# Mutating a minibinder against an ABM domain-containing protein

The starting design is an 87-residue helical minibinder that lays its second and third helices, and a loop, against an ABM domain-containing protein from Actinomycetota. Nothing here is assayed: structures and binding outcomes alike are computed.

Target: MLIVTARVRLQTGKSQEFLEAVRVMKPQVMNDPGAIEYSLHRSADEPDMFLFYERYETNEAFDYHLSTAHFKVLAGQIDPLMAVPGEIGMWVEELL

Starting design: MSPEELRRRIEELYRRILRVAREIARASRRRGDIRLWMYLMAARYIARSADRYFREALRSDEGLAHILRSFETKLRILEDFLELVKR

The two are predicted to dock like this:
């Protein structure tokens, strides 16, 4: 199980445009083979900071997601809204 | 296909993956802009994932055909990203 986190800091006043782009994309991601979760969270402390939390069954499921047209559409829509480069983390689930 | 031939093809694709990932990084820096950060970060992920798979391919005959198919997919993704970054 691969976990992907992405932290996104937006320019002031861009949150609604950002949220709409993600709202349109999310159902498409949930149809990607092996995509298990695709959640967006707003920072409790900073109104323009967001966290993507994503789960994929395998590395290849995430590769598939990266190959999709909807990934490219979202990338083009989000890029001009960002204040700074985003931060991406990759995690492997520990089974306790 | 033999494990030797599979490993040779995997190594060839691995070297191409690393090359294209470096080209993406260079193209992104030439623009002097944070645009396309998703492609740059995805390319870095793909390169690191390929490195882990390549090291596994050197240790075992298991899963070599899977790794080969994975590398073909990874390279295709990176080549597509490179075209987008260069535009």
């Amino acid at each position: 199980m691969l976990i992907v986190t992405a932290r996104v800091r937006l320019q002031t006043g861009k949150s609604q445009e950002f949220l709409e782009a993600v709202r349109v994309m999310k159902p498409q991601v949930m149809n990607d083979p092996g995509a298990i979760e695709y959640s967006l969270h707003r920072s409790a402390d900073e109104p323009d900071m967001f966290l993507f939390y994503e789960r994929y069954e395998t590395n290849e499921a995430f590769d598939y997601h990266l190959s999709t047209a909807h990934f490219k559409v979202l990338a083009g829509q989000i890029d001009p809204l960002m204040a700074v480069p985003g931060e991406i983390g990759m995690w492997v689930e520990e089974l306790l | 296909m033999s494990p030797e031939e599979l490993r040779r093809r995997i190594e060839e694709l691995y070297r191409r993956i690393l090359r294209v990932a470096r080209e993406i990084a260079r193209a992104s820096r030439r623009r002097g802009d944070i645009r396309l950060w998703m492609y740059l970060m995805a390319a870095r992920y793909i390169a690191r994932s390929a490195d882990r798979y390549f090291r596994e391919a050197l240790r075992s005959d298991e899963g070599l055909a899977h790794i080969l198919r994975s590398f073909e997919t990874k390279l295709r993704i990176l080549e597509d990203f490179l075209e987008l970054v260069k535009r």

Binder Trp37, Met41 and Tyr45 rest on nonpolar residues of the target's strands. Binder Met38, Tyr39, Ala42 and Phe81 cover a helical patch around target Leu66 and Phe71, flanked by polar contacts. Each design mutates the best binder so far, the incumbent, and is compared with it.

## Methionine 41 to tryptophan, lysine 74 to arginine, aspartate 80 to asparagine, phenylalanine 81 to threonine

Does this variant bind better, worse or the same?

Prediction: Much worse. Trp41 reaches beyond target Ile88 to Phe62 and Met90, but little Thr81 lets go of target Leu66 and Phe71. The salt bridge to target Lys72 also goes, so the losses plausibly outweigh the new packing.

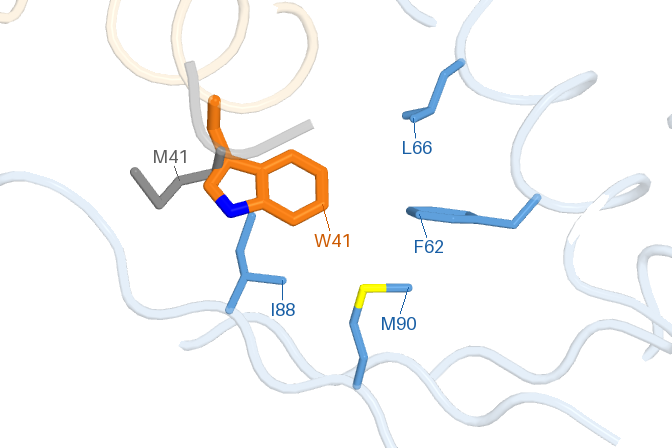
Methionine 41 to tryptophan, old side chain gray and new orange, with target Phe62, Ile88 and Met90 in blue. In every panel, a dashed line is a polar contact in that particular model; the text counts only contacts that most of the models share.

## Arginine 35 to valine, methionine 38 to isoleucine, phenylalanine 81 to methionine, leucine 84 to arginine

Do these mutations hurt binding?

Prediction: Yes, badly. No reliable placement emerges, so explanations are tentative. Both Met38 and Phe81 originally touch target Phe71, and Arg84 may put positive charge beside target Lys72.

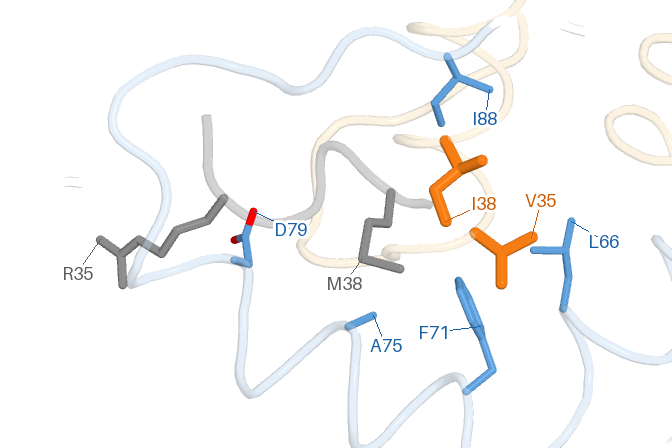
Methionine 38 to isoleucine and arginine 35 to valine, with target Phe71, Ala75 and Asp79.

## Alanine 42 to leucine, isoleucine 46 to glycine, tyrosine 53 to phenylalanine, phenylalanine 81 to methionine

Suppose these are introduced. What happens to binding?

Prediction: It probably weakens sharply. The pose is again uncertain. Gly46 has no side chain to offer target Leu66 and may destabilize its helix, while Phe53 lacks the hydroxyl for bonding to target Glu60.

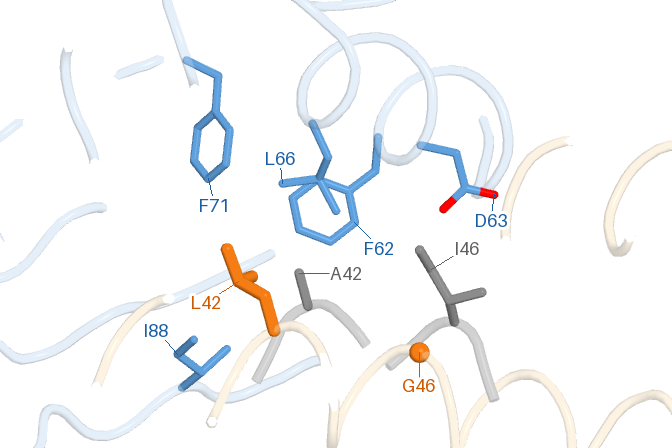
Alanine 42 to leucine and isoleucine 46 to glycine, with target Phe62, Leu66 and Phe71.

## Aspartate 33 to proline, phenylalanine 81 to tryptophan, leucine 84 to isoleucine

Could these give the binder a tighter hold?

Prediction: Yes, a tighter hold. Trp81 keeps target Leu66 and Phe71, Ile84 keeps target Lys72, and binder Trp37 gains target Pro85. A broader ring or a stiffer loop may help, though neither is tested alone. This design becomes the incumbent.

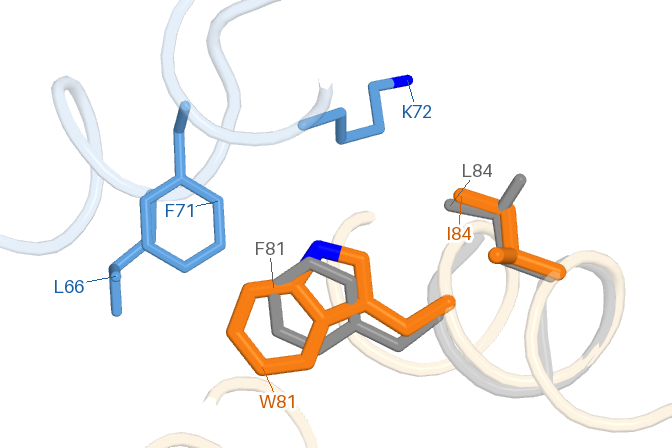
Phenylalanine 81 to tryptophan and leucine 84 to isoleucine, with target Leu66, Phe71 and Lys72.

## Isoleucine 34 to glutamine, arginine 35 to glutamine, aspartate 80 to histidine

Does this variant weaken or strengthen the association?

Prediction: It weakens it greatly. Gln34 trades packing on the target's loop for a hydrogen bond to its Gln11, and the salt bridges to target Asp79 and Lys72 vanish. Binder Trp37 leaves target Val8, Gly86 and Ile88, suggesting a displaced anchor.

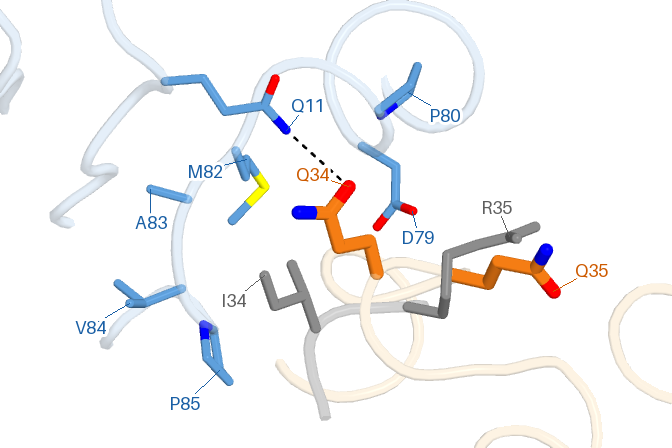
Isoleucine 34 and arginine 35 to glutamine, with target Gln11, Asp79 and Val84.

## Isoleucine 34 to glutamate, leucine 36 to arginine, methionine 41 to phenylalanine, histidine 66 to tyrosine

Might this variant bind more poorly?

Prediction: Yes, much poorer binding is expected. Glu34 keeps target Val84 but loses Met82 and Pro85, a nonpolar stretch that probably disfavors charge. Phe41 gains no new partner, and although Tyr66 bonds to target Glu60, hydrogen bonds to target Asn59 disappear.

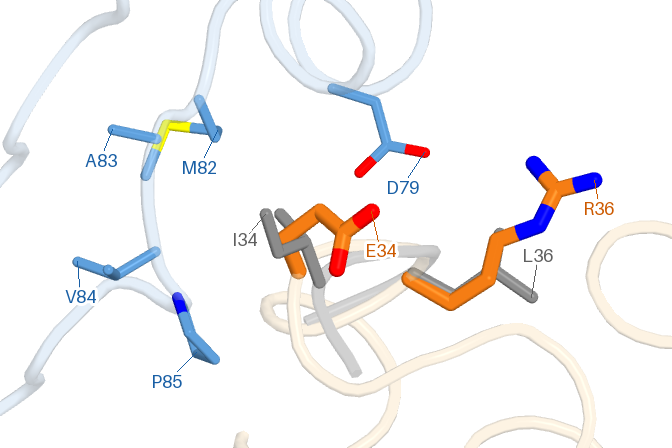
Isoleucine 34 to glutamate and leucine 36 to arginine, with target Asp79, Met82 and Val84.

## Leucine 36 to serine, tyrosine 45 to serine, lysine 74 to tyrosine

Is binding better, worse or unchanged?

Prediction: Far worse. The binder cannot be placed reliably. Serine is presumably too small to replace the Tyr45 ring on target Leu2, Phe62 and Met90, and Tyr74 cannot form lysine's salt bridge to target Asp63.

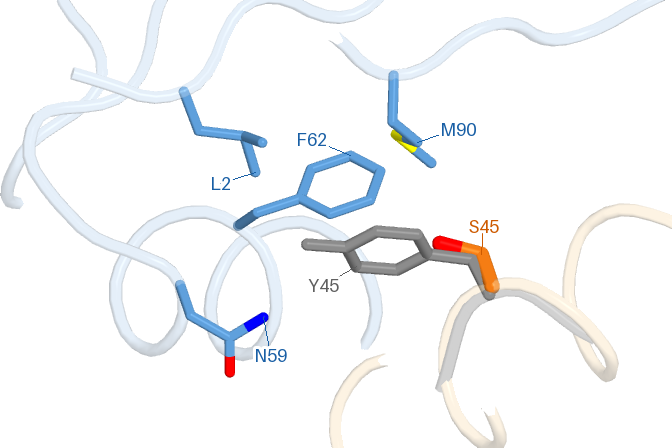
Tyrosine 45 to serine, overlaid on the incumbent's pose, with target Leu2, Phe62 and Met90.

## Tyrosine 39 to threonine, lysine 74 to arginine, tryptophan 81 to isoleucine

Does this combination hurt binding?

Prediction: Yes, severely. Thr39 bonds to target Asp79 instead of covering Phe71, Lys72 and Ala75, while Ile81 makes no lasting contact. Arg74 still pairs with target Asp63, so the missing rings around target Phe71 are the likelier cause.

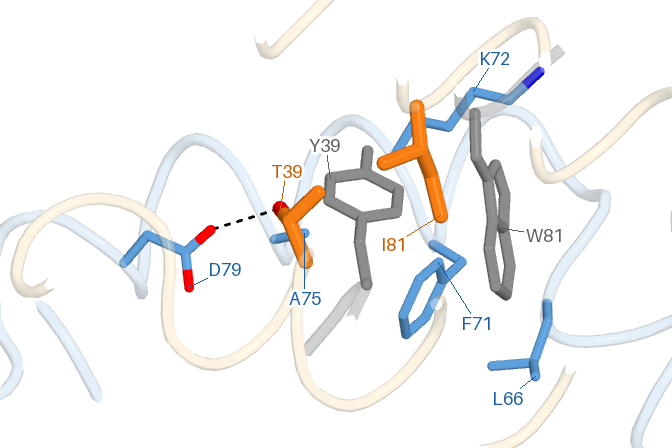
Tyrosine 39 to threonine and tryptophan 81 to isoleucine, with target Leu66, Phe71 and Asp79.

## Isoleucine 34 to valine, tyrosine 39 to phenylalanine, lysine 74 to phenylalanine, aspartate 80 to leucine

Suppose the binder takes these mutations. How does binding respond?

Prediction: It probably falls steeply. No trustworthy pose results. The first two changes are chemically mild, but the others remove the charged partners of target Asp63 and Lys72, which may matter more.

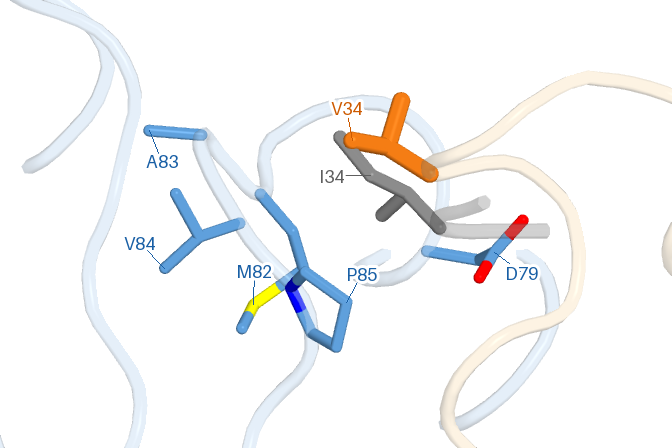
Isoleucine 34 to valine, with target Met82, Val84 and Pro85.

## Arginine 35 to leucine, tyrosine 39 to proline, isoleucine 46 to tyrosine

Could this set tighten the hold?

Prediction: No, a much looser hold. Tyr46 adds a hydrogen bond to target Asp63, but Leu35 cannot pair with target Asp79. Pro39 abandons the patch around target Phe71 and may distort its own helix.

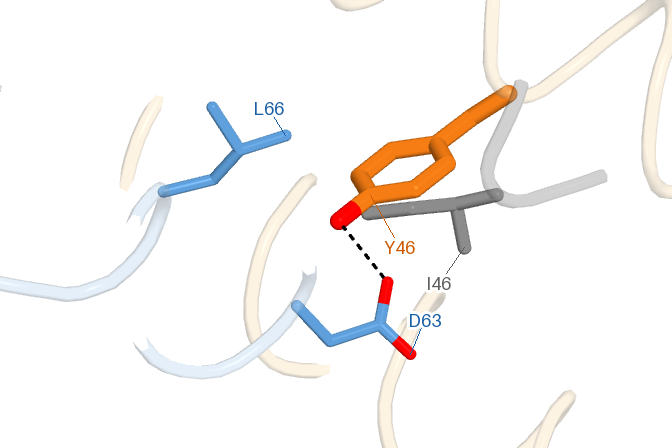
Isoleucine 46 to tyrosine, with target Asp63 and Leu66.

## Glutamate 4 to serine, alanine 42 to phenylalanine, histidine 66 to phenylalanine, arginine 87 to glutamine

Do these weaken or strengthen the association?

Prediction: They strengthen it. Where Ala42 meets only target Leu66, Phe42 also reaches Val4, Phe62, Phe71 and Ile88. Filling this hydrophobic pocket is the likeliest benefit, despite lost hydrogen bonds to target Asn59. Phe66 stays against target Glu60, and binder positions 4 and 87 make no lasting contact. All are carried into the new incumbent.

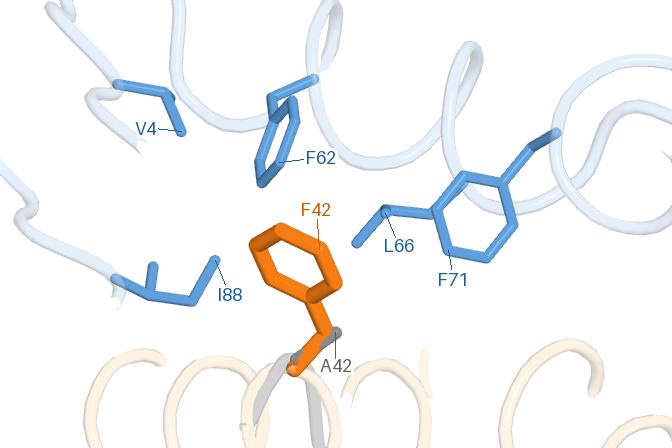
Alanine 42 to phenylalanine, with target Val4, Phe62, Leu66, Phe71 and Ile88.

## Isoleucine 34 to asparagine, isoleucine 46 to leucine, tyrosine 53 to arginine

Might poorer binding be expected here?

Prediction: No, binding should be similar. Asn34 exchanges some packing for a hydrogen bond to the backbone of target Ala83, Leu46 keeps target Leu66, and Arg53 forms a salt bridge with target Glu60. The trades apparently balance, and the incumbent stays.

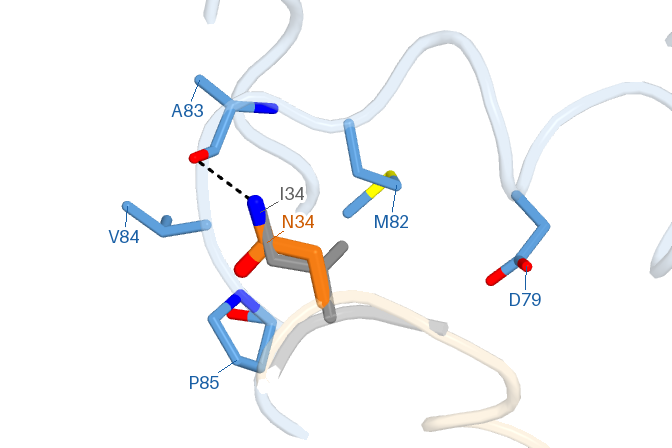
Isoleucine 34 to asparagine, with target Met82, Ala83 and Val84.

## Arginine 35 to asparagine, methionine 38 to isoleucine, tyrosine 53 to threonine, isoleucine 84 to glutamine

Is this design a better, worse or equal binder?

Prediction: Much worse. Ile38 touches more of the target, yet binder Ile34 comes off the target's loop. The salt bridge to target Asp79 goes, Thr53 misses target Glu60, and Gln84 only grazes target Lys72. These scattered losses probably dominate.

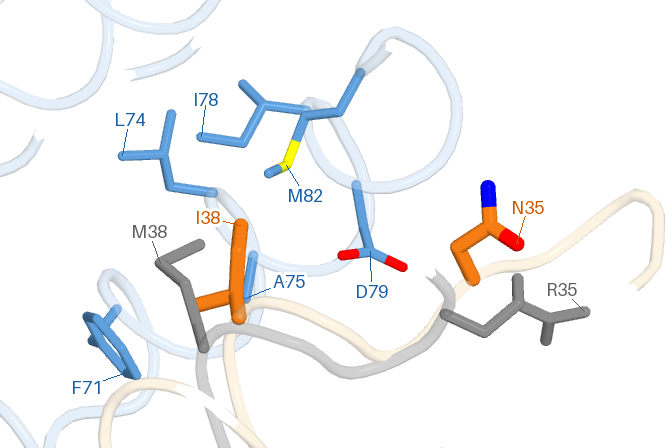
Methionine 38 to isoleucine and arginine 35 to asparagine, with target Phe71, Ile78 and Asp79.

## Phenylalanine 42 to lysine, lysine 74 to arginine, aspartate 80 to glutamate

Do these substitutions hurt binding?

Prediction: Yes, heavily. The pose is unreliable. Arg74 and Glu80 preserve their charges, so suspicion falls on Lys42, which would bury a charge in the target's hydrophobic pocket.

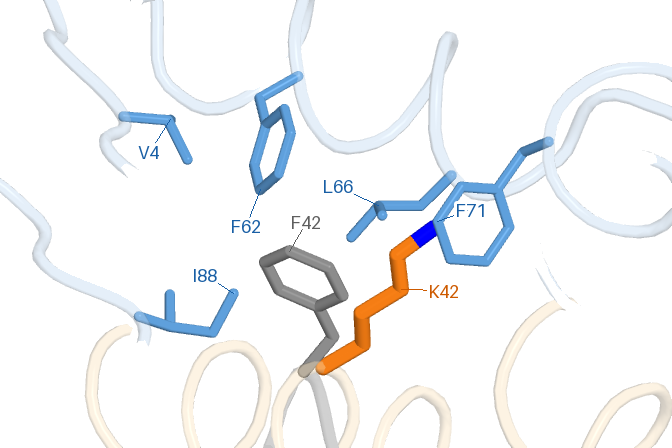
Phenylalanine 42 to lysine, overlaid on the incumbent's pose, with target Val4, Phe62 and Phe71.

## Isoleucine 34 to leucine, tyrosine 39 to aspartate, phenylalanine 66 to methionine, isoleucine 84 to leucine

Suppose these are made. What becomes of binding?

Prediction: It probably weakens considerably. Asp39 loses tyrosine's hold on target Phe71, Lys72 and Ala75, plausibly the main cost. Leu34 merely brushes the target's loop and Met66 its Glu60, while Leu84 keeps target Lys72.

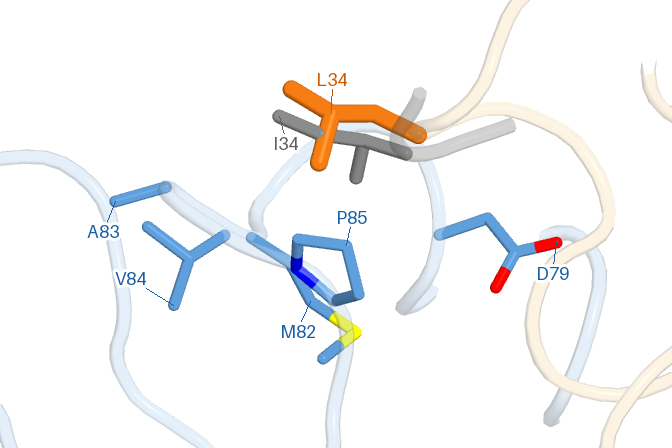
Isoleucine 34 to leucine, with target Asp79, Met82 and Ala83.

## Methionine 41 to leucine, phenylalanine 42 to valine, tyrosine 53 to asparagine

Could this variant grip more tightly?

Prediction: No, far more loosely. Leu41 retains target Ile88, but Val42 reaches only target Leu66, probably leaving the pocket underfilled. Asn53 also loses target Glu60.

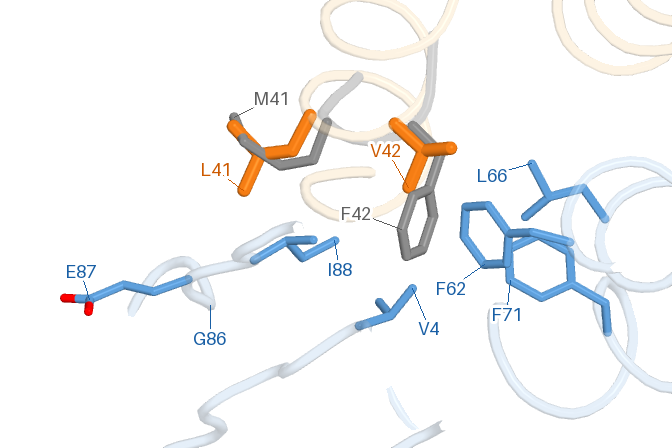
Phenylalanine 42 to valine and methionine 41 to leucine, with target Phe62, Leu66 and Ile88.

## Leucine 36 to arginine, tyrosine 45 to tryptophan, serine 49 to glutamine, aspartate 80 to asparagine

Is the association weakened or strengthened?

Prediction: Neither, to any real degree. Trp45 keeps an aromatic ring on target Phe62 and Met90, and Gln49 meets target Asn59. Arg36 preserves the backbone hydrogen bond to target Asp79, while Asn80 holds target Lys72 by a hydrogen bond instead of a salt bridge. The incumbent stays.

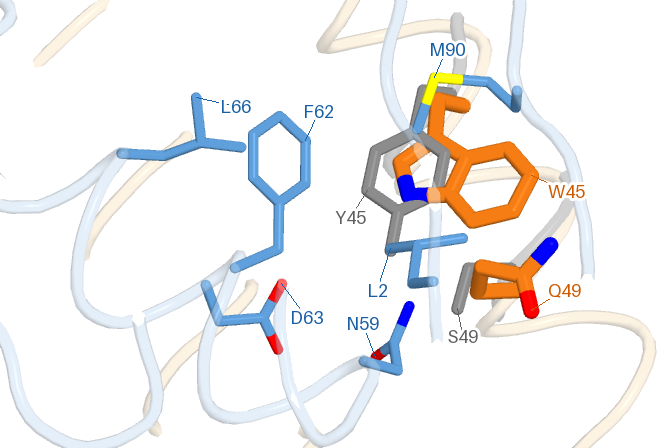
Tyrosine 45 to tryptophan and serine 49 to glutamine, with target Asn59, Phe62 and Met90.

## The final design and what the target wants

The best design carries Ser4, Pro33, Phe42, Phe66, Trp81, Ile84 and Gln87. It is predicted to bind far better than the start, with a confidently modelled interface.

Final design: MSPSELRRRIEELYRRILRVAREIARASRRRGPIRLWMYLMFARYIARSADRYFREALRSDEGLAFILRSFETKLRILEDWLEIVKQ

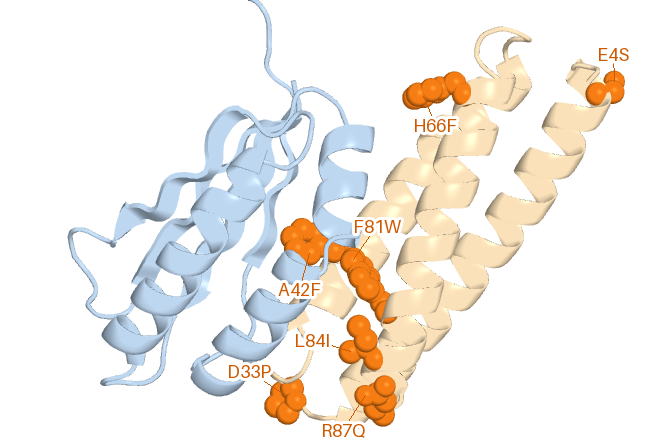
The final complex, target pale blue and binder pale orange, with side chains that differ from the start as orange spheres.

Because mutations come in groups, preferences at single positions are inferences. The predictions favor an aromatic core: binder Phe42 in the pocket between the target's strands and helices, Trp81 and Tyr39 around target Phe71, tyrosine or tryptophan at 45 over target Phe62 and Met90, and Trp37 against target Val8 and Ile88. They also favor keeping flexible methionines at binder positions 38 and 41, and isoleucine or leucine at 46.

At the rim, the predictions favor binder Lys74 opposite target Asp63 and Arg35 near target Asp79. Tyrosine or arginine at 53 suits target Glu60, aspartate or asparagine at 80 suits target Lys72, and isoleucine or asparagine at 34 suits the target's loop. They disfavor shrinking the core rings, burying charge, putting glycine or proline in the contacting helix, and giving up several rim contacts at once.